# Computed binding of an antibody Fv to a DUF721 domain-containing protein

## The target surface and the starting interface

The target was a DUF721 domain-containing protein from Gammaproteobacteria. The binder, an antibody Fv, covered a surface built mainly from helical residues, including E68, W69, R72, R74, F75, D76, E78 and L81, edged by a strand running from Q93 to K95 and by the region around A42 to L45. This surface mixed exposed hydrophobic side chains with closely spaced acids and arginines. All structures and binding outcomes described here came from a structure prediction model; none was measured in a laboratory.

Target sequence: MSNNKPKSLSELLSSPKSQIGQLAARARAKVALTDHIRKGLAPDLAAELINCTLQDDGTLVIRASSPEWATRLRFDSERLLELGRQRHPGATQVKVKVAHPGY

Starting binder sequence: VH: EVQLVQSGGGLVQPGRSLRLSCTASGFNFSYSIFSWVRQAPGKGLEWVGFIGYKQDGGTTEYAASVKGRFTISRDDSKSIAYLQMNSLKTEDTAVYYCTRVRSDAPYWGQGTLVTVSS VL: DVVMTQSPLSLPVTPGEPASISCRSSQSYLGSSSPNFMDWYLQKPGQSPQLLIYLASNRASGVPDRFSGSGSGTDFTLKISRVEAEDVGVYYCMQLGPSQPFTFGPGTKVDIK

The two are predicted to dock like this:
Amino acid sequence: MSNNKPKSLSELLSSPKSQIGQLAARARAKVALTDHIRKGLAPDLAAELINCTLQDDGTLVIRASSPEWATRLRFDSERLLELGRQRHPGATQVKVKVAHPGY
Amino acid sequence: EVQLVQSGGGLVQPGRSLRLSCTASGFNFSYSIFSWVRQAPGKGLEWVGFIGYKQDGGTTEYAASVKGRFTISRDDSKSIAYLQMNSLKTEDTAVYYCTRVRSDAPYWGQGTLVTVSS
Amino acid sequence: DVVMTQSPLSLPVTPGEPASISCRSSQSYLGSSSPNFMDWYLQKPGQSPQLLIYLASNRASGVPDRFSGSGSGTDFTLKISRVEAEDVGVYYCMQLGPSQPFTFGPGTKVDIK
């Protein structure tokens, strides 16, 4: 049997079992969650929402571009949690933080 | 659907205390921020303070005119927000509104009149 | 403290004609334009205030498209393209800020003339 050809980089990045594939899957999930939540907000709010992550304890963390935008996004905490739960029904709370440079 | 029903107003003498209640229904109370705004007769709107939800620390902020005299609280099990007003002054005479804070669709209660006079 | 001004304070209007209300905040934001955290409210006679415009230019749910908001920095404008009789009341601008979350302007009373 002669099916021992090496996997391509694309095949490796798509594999959920490789260490590189697992890292790529986590990055894609973070982008997908952030995009989903942004689409449910007014454009001005969406533009200042930098990223979203779900913590193991069920906390949806929303990161804003500035302290002022974090304050404004907190006004919509109920909506933010609702949007997050559409992707991750296990989300139980929301916290809004200012994004740190490089995060 | 969304409702904020206010109660607890009335006539009180200066120096006395009064507690206003804001009973909520039709939305997720535990993830909502509440604000109080007042309007003296014939005057404009003045912000009084707000309370965040407990999972985000339950922080309160107050306008300088009421800080130290007024306390905002919430009872999530009963879906009620409160405004405790101590050391009332005649200048506190106003219609008091509770509000559910939201960027595109805030909701305002019907208002409760508080009259502070001798 | 933030000081808000509105102009005019009283605005008699004829139905069918346009109207414009200005709002100015005393606060400026160093290093960039001030955030456009200016909201507009209408209080009709005997009613609670209702949101018209949020974040300077977004109409709240159910608000007719004859209402529009614009501006940035410290200067903001509410326009009504064709005033209707139901538009009477007092219009307030409101700024959200970090140290005092809600600062209202003095109000502009709009009446039919």

Binder residues carry the prefix H: or L: for the heavy or light chain and are numbered sequentially along each chain; residues without a prefix belong to the target. In the starting model, the heavy chain lay over the acidic and strand-side portion, with H:R100 in a salt bridge to E78 and H:D56 in another to R74. The light chain covered the hydrophobic portion, where L:F37 and L:L55 met W69. Each candidate was compared with the running best, which at first was the starting design.

## The heavy-chain loops around E78 and R79

The first candidate carried H:R102→H in CDR-H3. The original arginine sat near R79, a pairing of like charges. What this substitution did to predicted binding was weaken it, and the running best was unchanged. The model gave no reliable placement for the histidine. The known contacts did not explain the result, since easing a like-charge pairing might have been expected to help.

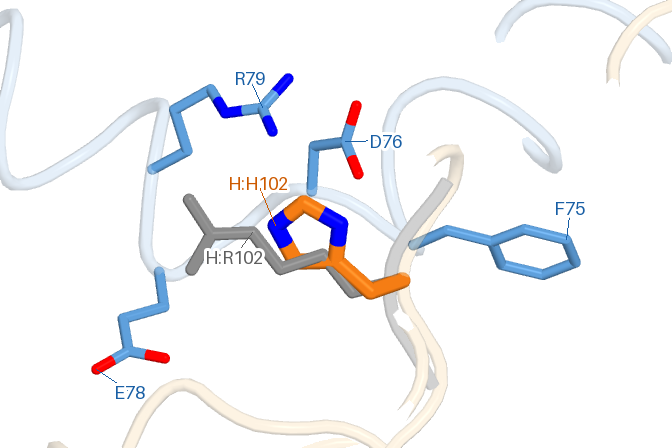
Close-up of H:R102→H beside target residues F75, D76, E78 and R79, with the old side chain in gray, the new one in orange and the target in blue. The close-ups each come from a single predicted structure, whose polar contacts are dashed; only those that persist from model to model count as bonds in the text.

The next candidate combined H:R100→Y in CDR-H3 with L:N58→V in CDR-L2. H:R100 had formed the salt bridge with E78, and L:N58 had hydrogen-bonded to D44. In the model, the pair rendered the binder far less sticky toward the target, so it was not carried forward. Neither new side chain was placed dependably. Tyrosine cannot supply arginine's positive charge and valine cannot replace asparagine's side-chain hydrogen bond, so either loss may have contributed.

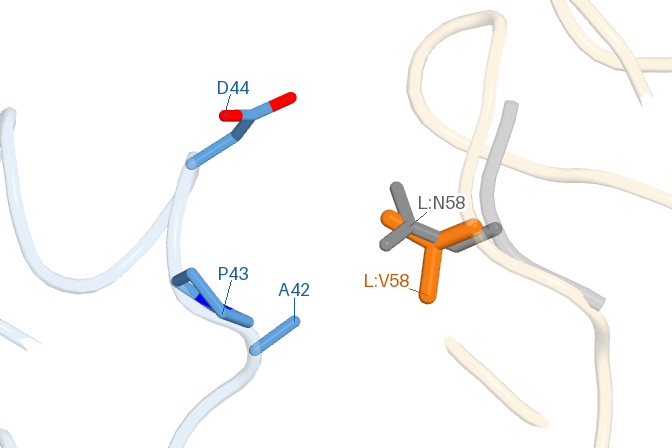
Close-up of L:N58→V beside target residues A42, P43 and D44.

H:Y31→K in CDR-H1 was then joined with H:R102→N. H:Y31 had rested against E78, L81 and Q93, shared a backbone-to-backbone hydrogen bond with E78, and used its side chain to hydrogen-bond to the backbone of T92. H:R102 remained near R79. The double variant looked like a much worse binder than the running best in the predictions, and the latter was kept. The new contacts could not be resolved. One possible reason was the added positive charge at position 31, in a neighborhood that includes R85, but the pairing left this untested.

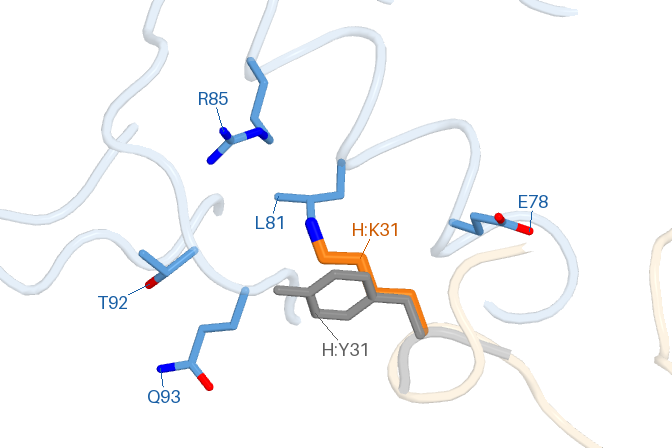
Close-up of H:Y31→K, laid onto the earlier design's pose, with target residues E78, L81, R85, T92 and Q93.

## CDR-H1 and the neighboring light-chain contacts

Another candidate placed glutamate at the same position, H:Y31→E, together with H:Y53→S in CDR-H2. H:Y53 had touched S77 and V94, with side-chain hydrogen bonds to S77 and to the backbone of V94. Model output for the pair was essentially unaltered binding to the target, and the running best stayed in place. H:E31 now lay against L81 and formed a salt bridge with R85, while H:S53 held no lasting contact. H:S103 also gained a hydrogen bond to R72. These new polar contacts may have offset the lost tyrosine contacts.

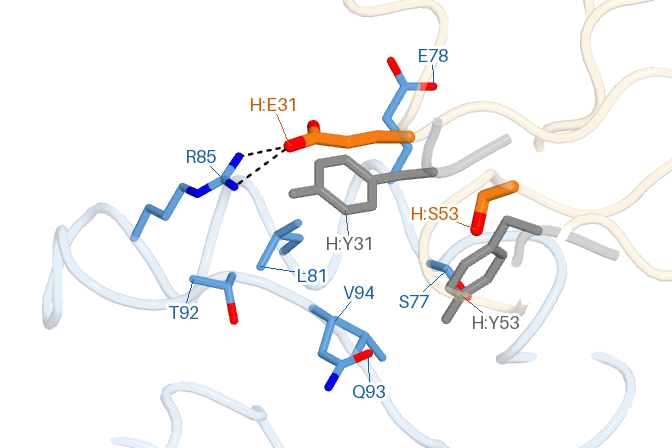
Close-up of H:Y31→E and H:Y53→S with target residues S77, E78, L81, R85, T92, Q93 and V94.

The following candidate paired H:S32→K in CDR-H1 with L:Y54→V in the light-chain framework. H:S32 had only grazed E78, whereas L:Y54 had covered A42. What the two substitutions did to predicted binding was weaken it greatly; neither was retained. No trustworthy contacts emerged for the new residues. Lysine's charge was opposite to that of E78, so charge alone did not explain the drop; the loss of tyrosine's aromatic surface may have mattered.

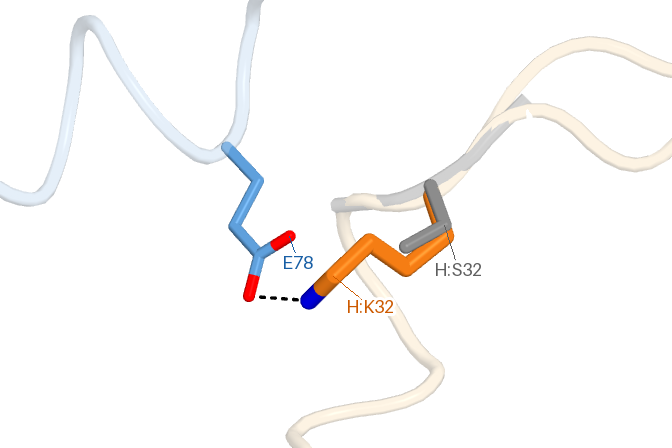
Close-up of H:S32→K beside target residue E78.

H:F27→K in CDR-H1 was tested with L:Y29→R in CDR-L1. The phenylalanine had made slight contact with E78, and the light-chain tyrosine had leaned on E68. In the model, this pair rendered the binder less sticky toward the target, and the earlier design was kept. The placement of both new side chains was uncertain. Each substitution brought a positive charge toward a glutamate but removed an aromatic ring, and that second change may have cost more.

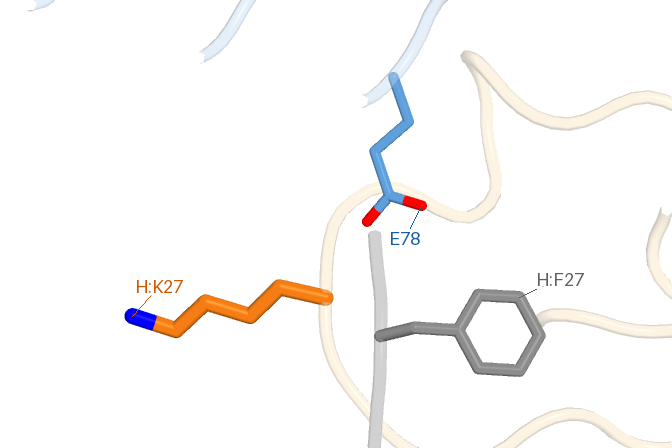
Close-up of H:F27→K, laid onto the earlier design's pose, beside target residue E78.

The next candidate carried H:Y31→R and L:F37→Y. H:Y31 still had its contacts with E78, L81, Q93 and T92, and L:F37, in CDR-L1, met E68, W69 and R72. The double variant looked like a far worse binder than the running best by prediction, and it was set aside. Its contacts were not modelled reliably. Arginine again put positive charge in the neighborhood of R85, while tyrosine added a polar hydroxyl to a largely hydrophobic contact; the separate effects remained unknown.

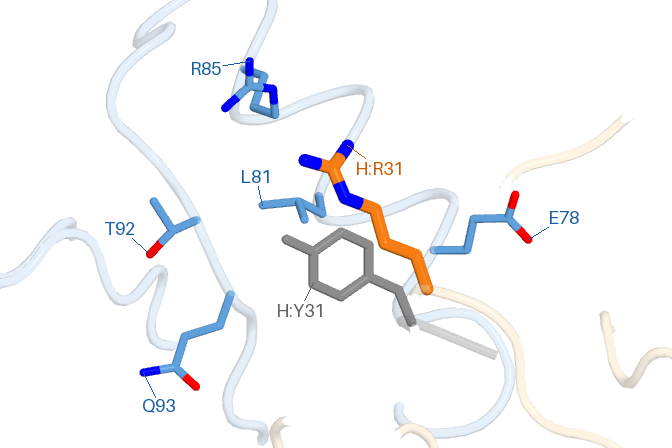
Close-up of H:Y31→R with target residues E78, L81, R85, T92 and Q93.

## The light-chain contact with W69

L:F37→D was examined alone. The phenylalanine contacted E68, W69 and R72. Model output for this substitution was greatly impaired binding to the target, so phenylalanine remained in the running best. The aspartate had no dependable position in the model. The likely reason was the replacement of a large hydrophobic ring with a small charged group beside W69 and the like-charged E68.

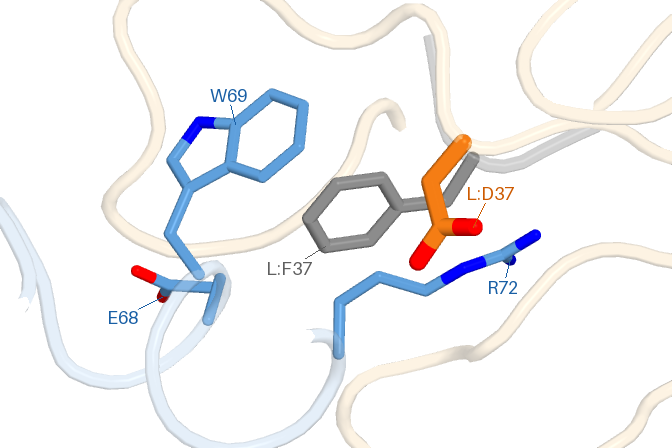
Close-up of L:F37→D, laid onto the earlier design's pose, with target residues E68, W69 and R72.

H:R102→W was next combined with L:L55→I in CDR-L2. H:R102 sat near R79, while L:L55 filled the space against L45, W69 and R72. What the pair did to predicted binding was weaken it severely, leaving the running best as before. Neither replacement was confidently located. Isoleucine kept the hydrophobic character of leucine, so polarity at L:L55 could not explain the loss; the contacts did not show which substitution was responsible.

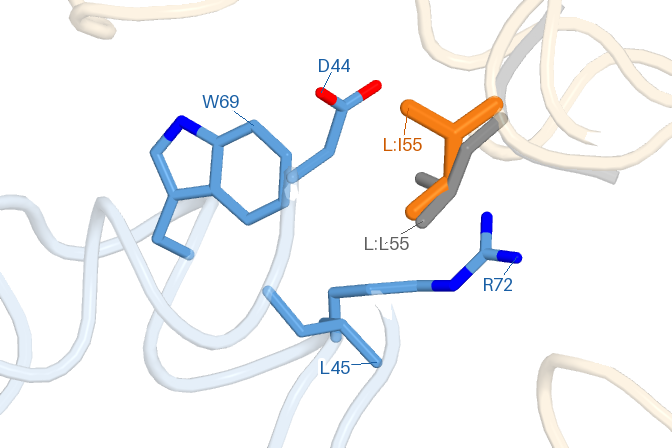
Close-up of L:L55→I with target residues D44, L45, W69 and R72.

A further candidate joined H:S103→R in CDR-H3 with L:F37→N. H:S103 had hydrogen-bonded to D76 through both its backbone and its side chain, and L:F37 had its contacts around W69. In the model, the combination rendered the binder much less sticky toward the target and was not adopted. The new contacts were unresolved. Asparagine's polarity suited the W69 contact poorly, a plausible contributor, though the effect of H:S103→R could not be separated.

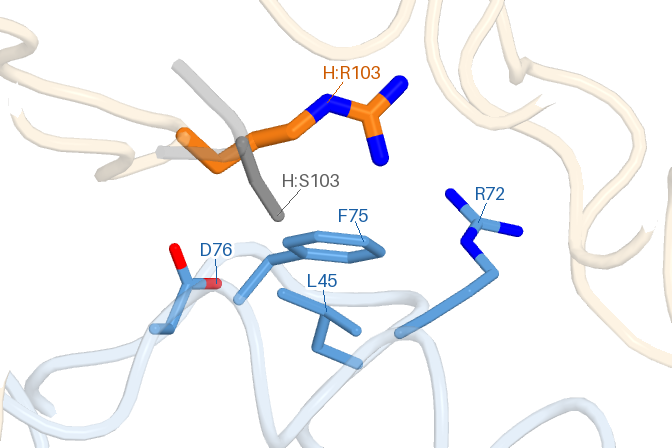
Close-up of H:S103→R with target residues L45, R72, F75 and D76.

## F75 and the strand edge

H:V101→M in CDR-H3 was paired with L:S34→L in CDR-L1. H:V101 had covered part of F75; L:S34 had no steady contact with the target. The double variant looked like a better binder than the running best in the predictions, and both substitutions were carried forward. H:M101 still met F75, and L:L34 had no lasting target contact. Methionine's larger hydrophobic side chain may have suited F75 better, but the contribution of L:L34 was not isolated.

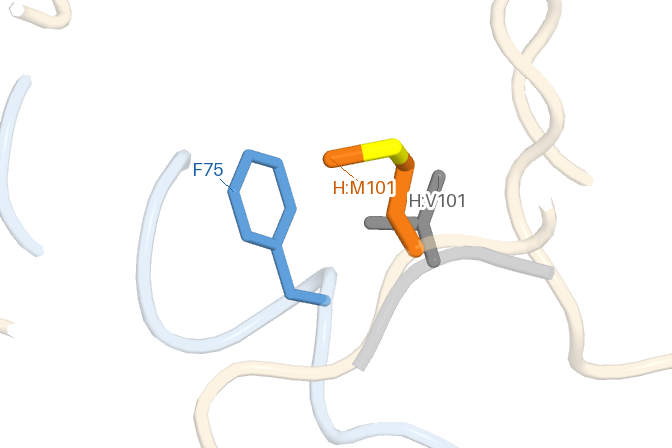
Close-up of H:V101→M beside target residue F75.

On that background, H:Q55→A was tested alone in CDR-H2. The glutamine had lain against Q93. Model output for the substitution was improved binding to the target, and alanine entered the running best. It made only light contact with Q93, V94 and K95. The contacts did not account for the gain directly; one possibility was that a small nonpolar side chain cost less to bury than glutamine's polar amide.

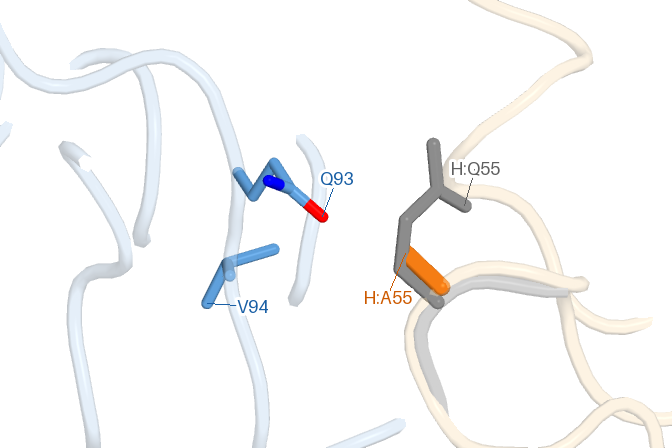
Close-up of H:Q55→A with target residues Q93 and V94.

The next candidate contained H:S32→N and L:F102→H, the latter in CDR-L3. H:S32 had skimmed E78, while L:F102 had rested on F75. What the pair did to predicted binding was weaken it, and the running best was retained. H:N32 gained a hydrogen bond to E78, but L:H102 made only slight contact with F75, and the salt bridge from H:R100 to E78 disappeared. Those two losses may have outweighed the gain.

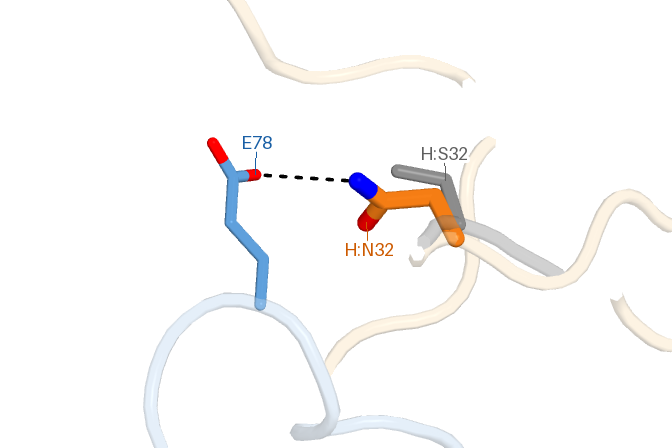
Close-up of H:S32→N beside target residue E78.

## The arginines R72 and R74, and a return to position 31

L:D39→N in CDR-L1 was tried alone. The aspartate had formed a salt bridge with R72. In the model, the substitution rendered the binder about as sticky toward the target as before, and aspartate was kept. L:N39 had no steady contact. H:Y31 gained contact with S77, and H:R102 gained salt bridges with E78 and E82, while L:F37 lost E68, L:L55 lost R72 and L:L96 lost F75. The new charge pairs may have balanced these losses.

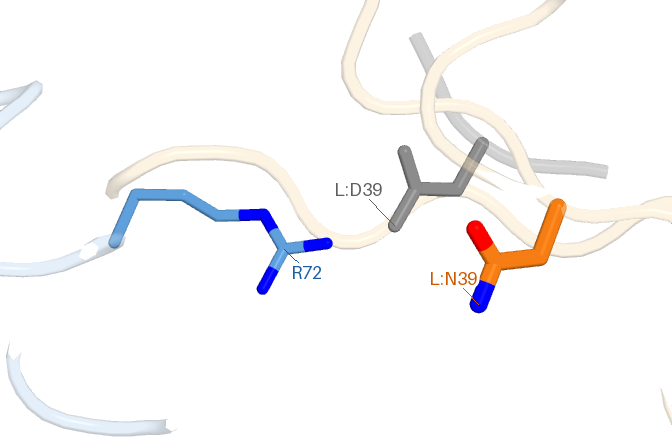
Close-up of L:D39→N beside target residue R72.

H:I33→E, in CDR-H1, was likewise a single substitution. The isoleucine had touched R74 and F75. The variant looked like neither a clearly better nor a clearly worse binder than the running best by prediction, and it was not carried forward. H:E33 kept contact with R74 but not F75; H:Y53 now touched R74, and H:R102 formed a salt bridge with E78. Glutamate's charge, opposite to that of R74, may have compensated for lost hydrophobic contact.

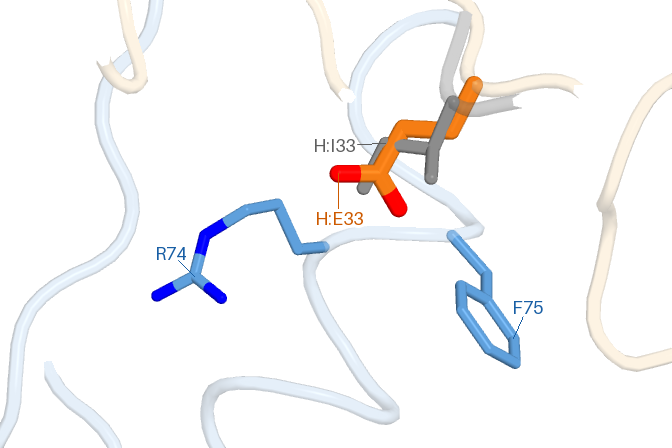
Close-up of H:I33→E with target residues R74 and F75.

Position 31 was revisited with H:Y31→V, alongside L:P98→K in CDR-L3. In the running best, H:Y31 contacted L81, Q93 and V94 and hydrogen-bonded through its side chain to the backbone of T92; L:P98 made slight contact with E68. Model output for the pair was improved binding to the target, and both substitutions were carried forward. H:V31 met E78 and L81, while L:K98 still touched E68 lightly. H:A55 gained Q93 and L:L96 gained T71, although H:I33 lost F75. Valine's hydrophobic match to L81 was a plausible reason, but its effect was not isolated.

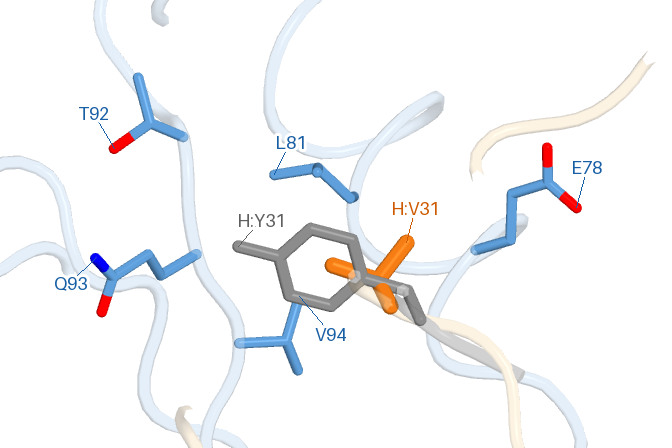
Close-up of H:Y31→V with target residues E78, L81, T92, Q93 and V94.

A candidate with H:S103→T and L:F37→L followed. H:S103 held its backbone and side-chain hydrogen bonds to D76, and L:F37 met E68 and W69. What the pair did to predicted binding was leave it about as it was, so the running best did not change. H:T103 kept both hydrogen bonds, added one from its side chain to the backbone of R72, and touched L45. L:L37 contacted E68, W69 and R72, while L:Y54 lost A42 and L:L55 lost L45. Leucine's preserved hydrophobicity may have helped maintain the balance.

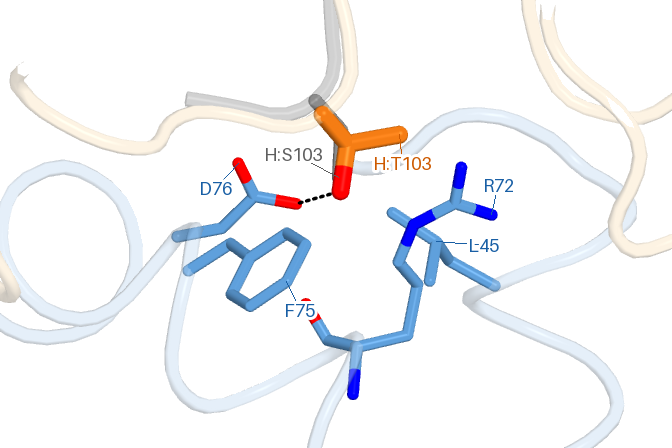
Close-up of H:S103→T with target residues L45, R72, F75 and D76.

## The overall best design

The overall best was the design carrying H:V101→M, L:S34→L, H:Q55→A, H:Y31→V and L:P98→K. Its predicted binding was far better than that of the starting design. The modelled interface retained the salt bridges from H:R100 to E78, H:D56 to R74 and L:D39 to R72. Whether it binds in reality remains unknown.

Final binder sequence: VH: EVQLVQSGGGLVQPGRSLRLSCTASGFNFSVSIFSWVRQAPGKGLEWVGFIGYKADGGTTEYAASVKGRFTISRDDSKSIAYLQMNSLKTEDTAVYYCTRMRSDAPYWGQGTLVTVSS VL: DVVMTQSPLSLPVTPGEPASISCRSSQSYLGSSLPNFMDWYLQKPGQSPQLLIYLASNRASGVPDRFSGSGSGTDFTLKISRVEAEDVGVYYCMQLGKSQPFTFGPGTKVDIK

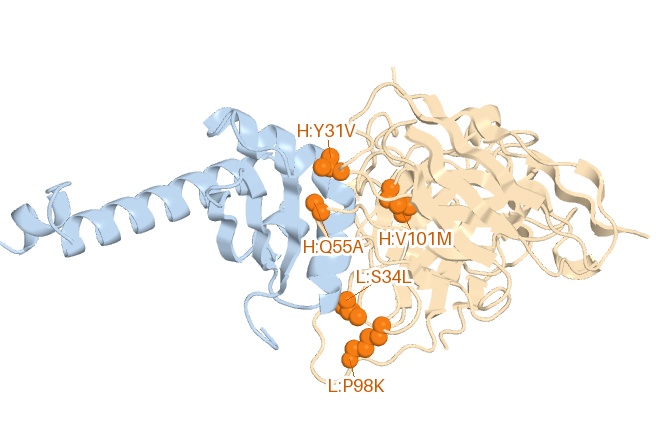
The whole final complex, with the target in pale blue, the binder in pale orange and the side chains that differ from the start shown as orange spheres.

## What this target wants from a binder

The predictions favored a hydrophobic side chain at L:F37, facing W69. Aspartate alone was strongly unfavorable there, and tyrosine and asparagine appeared in much weaker pairs, whereas leucine appeared in a pair that held level. Around F75, they favored hydrophobic cover from H:M101 and L:F102, although both positions were tested only in pairs.

At H:31, lysine and arginine belonged to strongly unfavorable pairs, glutamate to a neutral one and valine to a favorable one. This tentatively supported a hydrophobic residue near L81 and argued against added positive charge. At H:55, a small alanine was favored over glutamine, the clearest single-substitution gain.

The predictions also favored keeping H:R102, since histidine alone weakened binding, even though its contacts did not explain why. Keeping H:R100 opposite E78 and L:N58 opposite D44 was prudent, but their joint replacement left the individual contributions unresolved. By contrast, losing the L:D39 salt bridge to R72 was tolerated, as was glutamate at H:33. The broad lesson was to match the hydrophobic patches with hydrophobic side chains, preserve well-placed charge pairs where possible, and not assume that every new opposite charge or hydrogen bond would improve binding.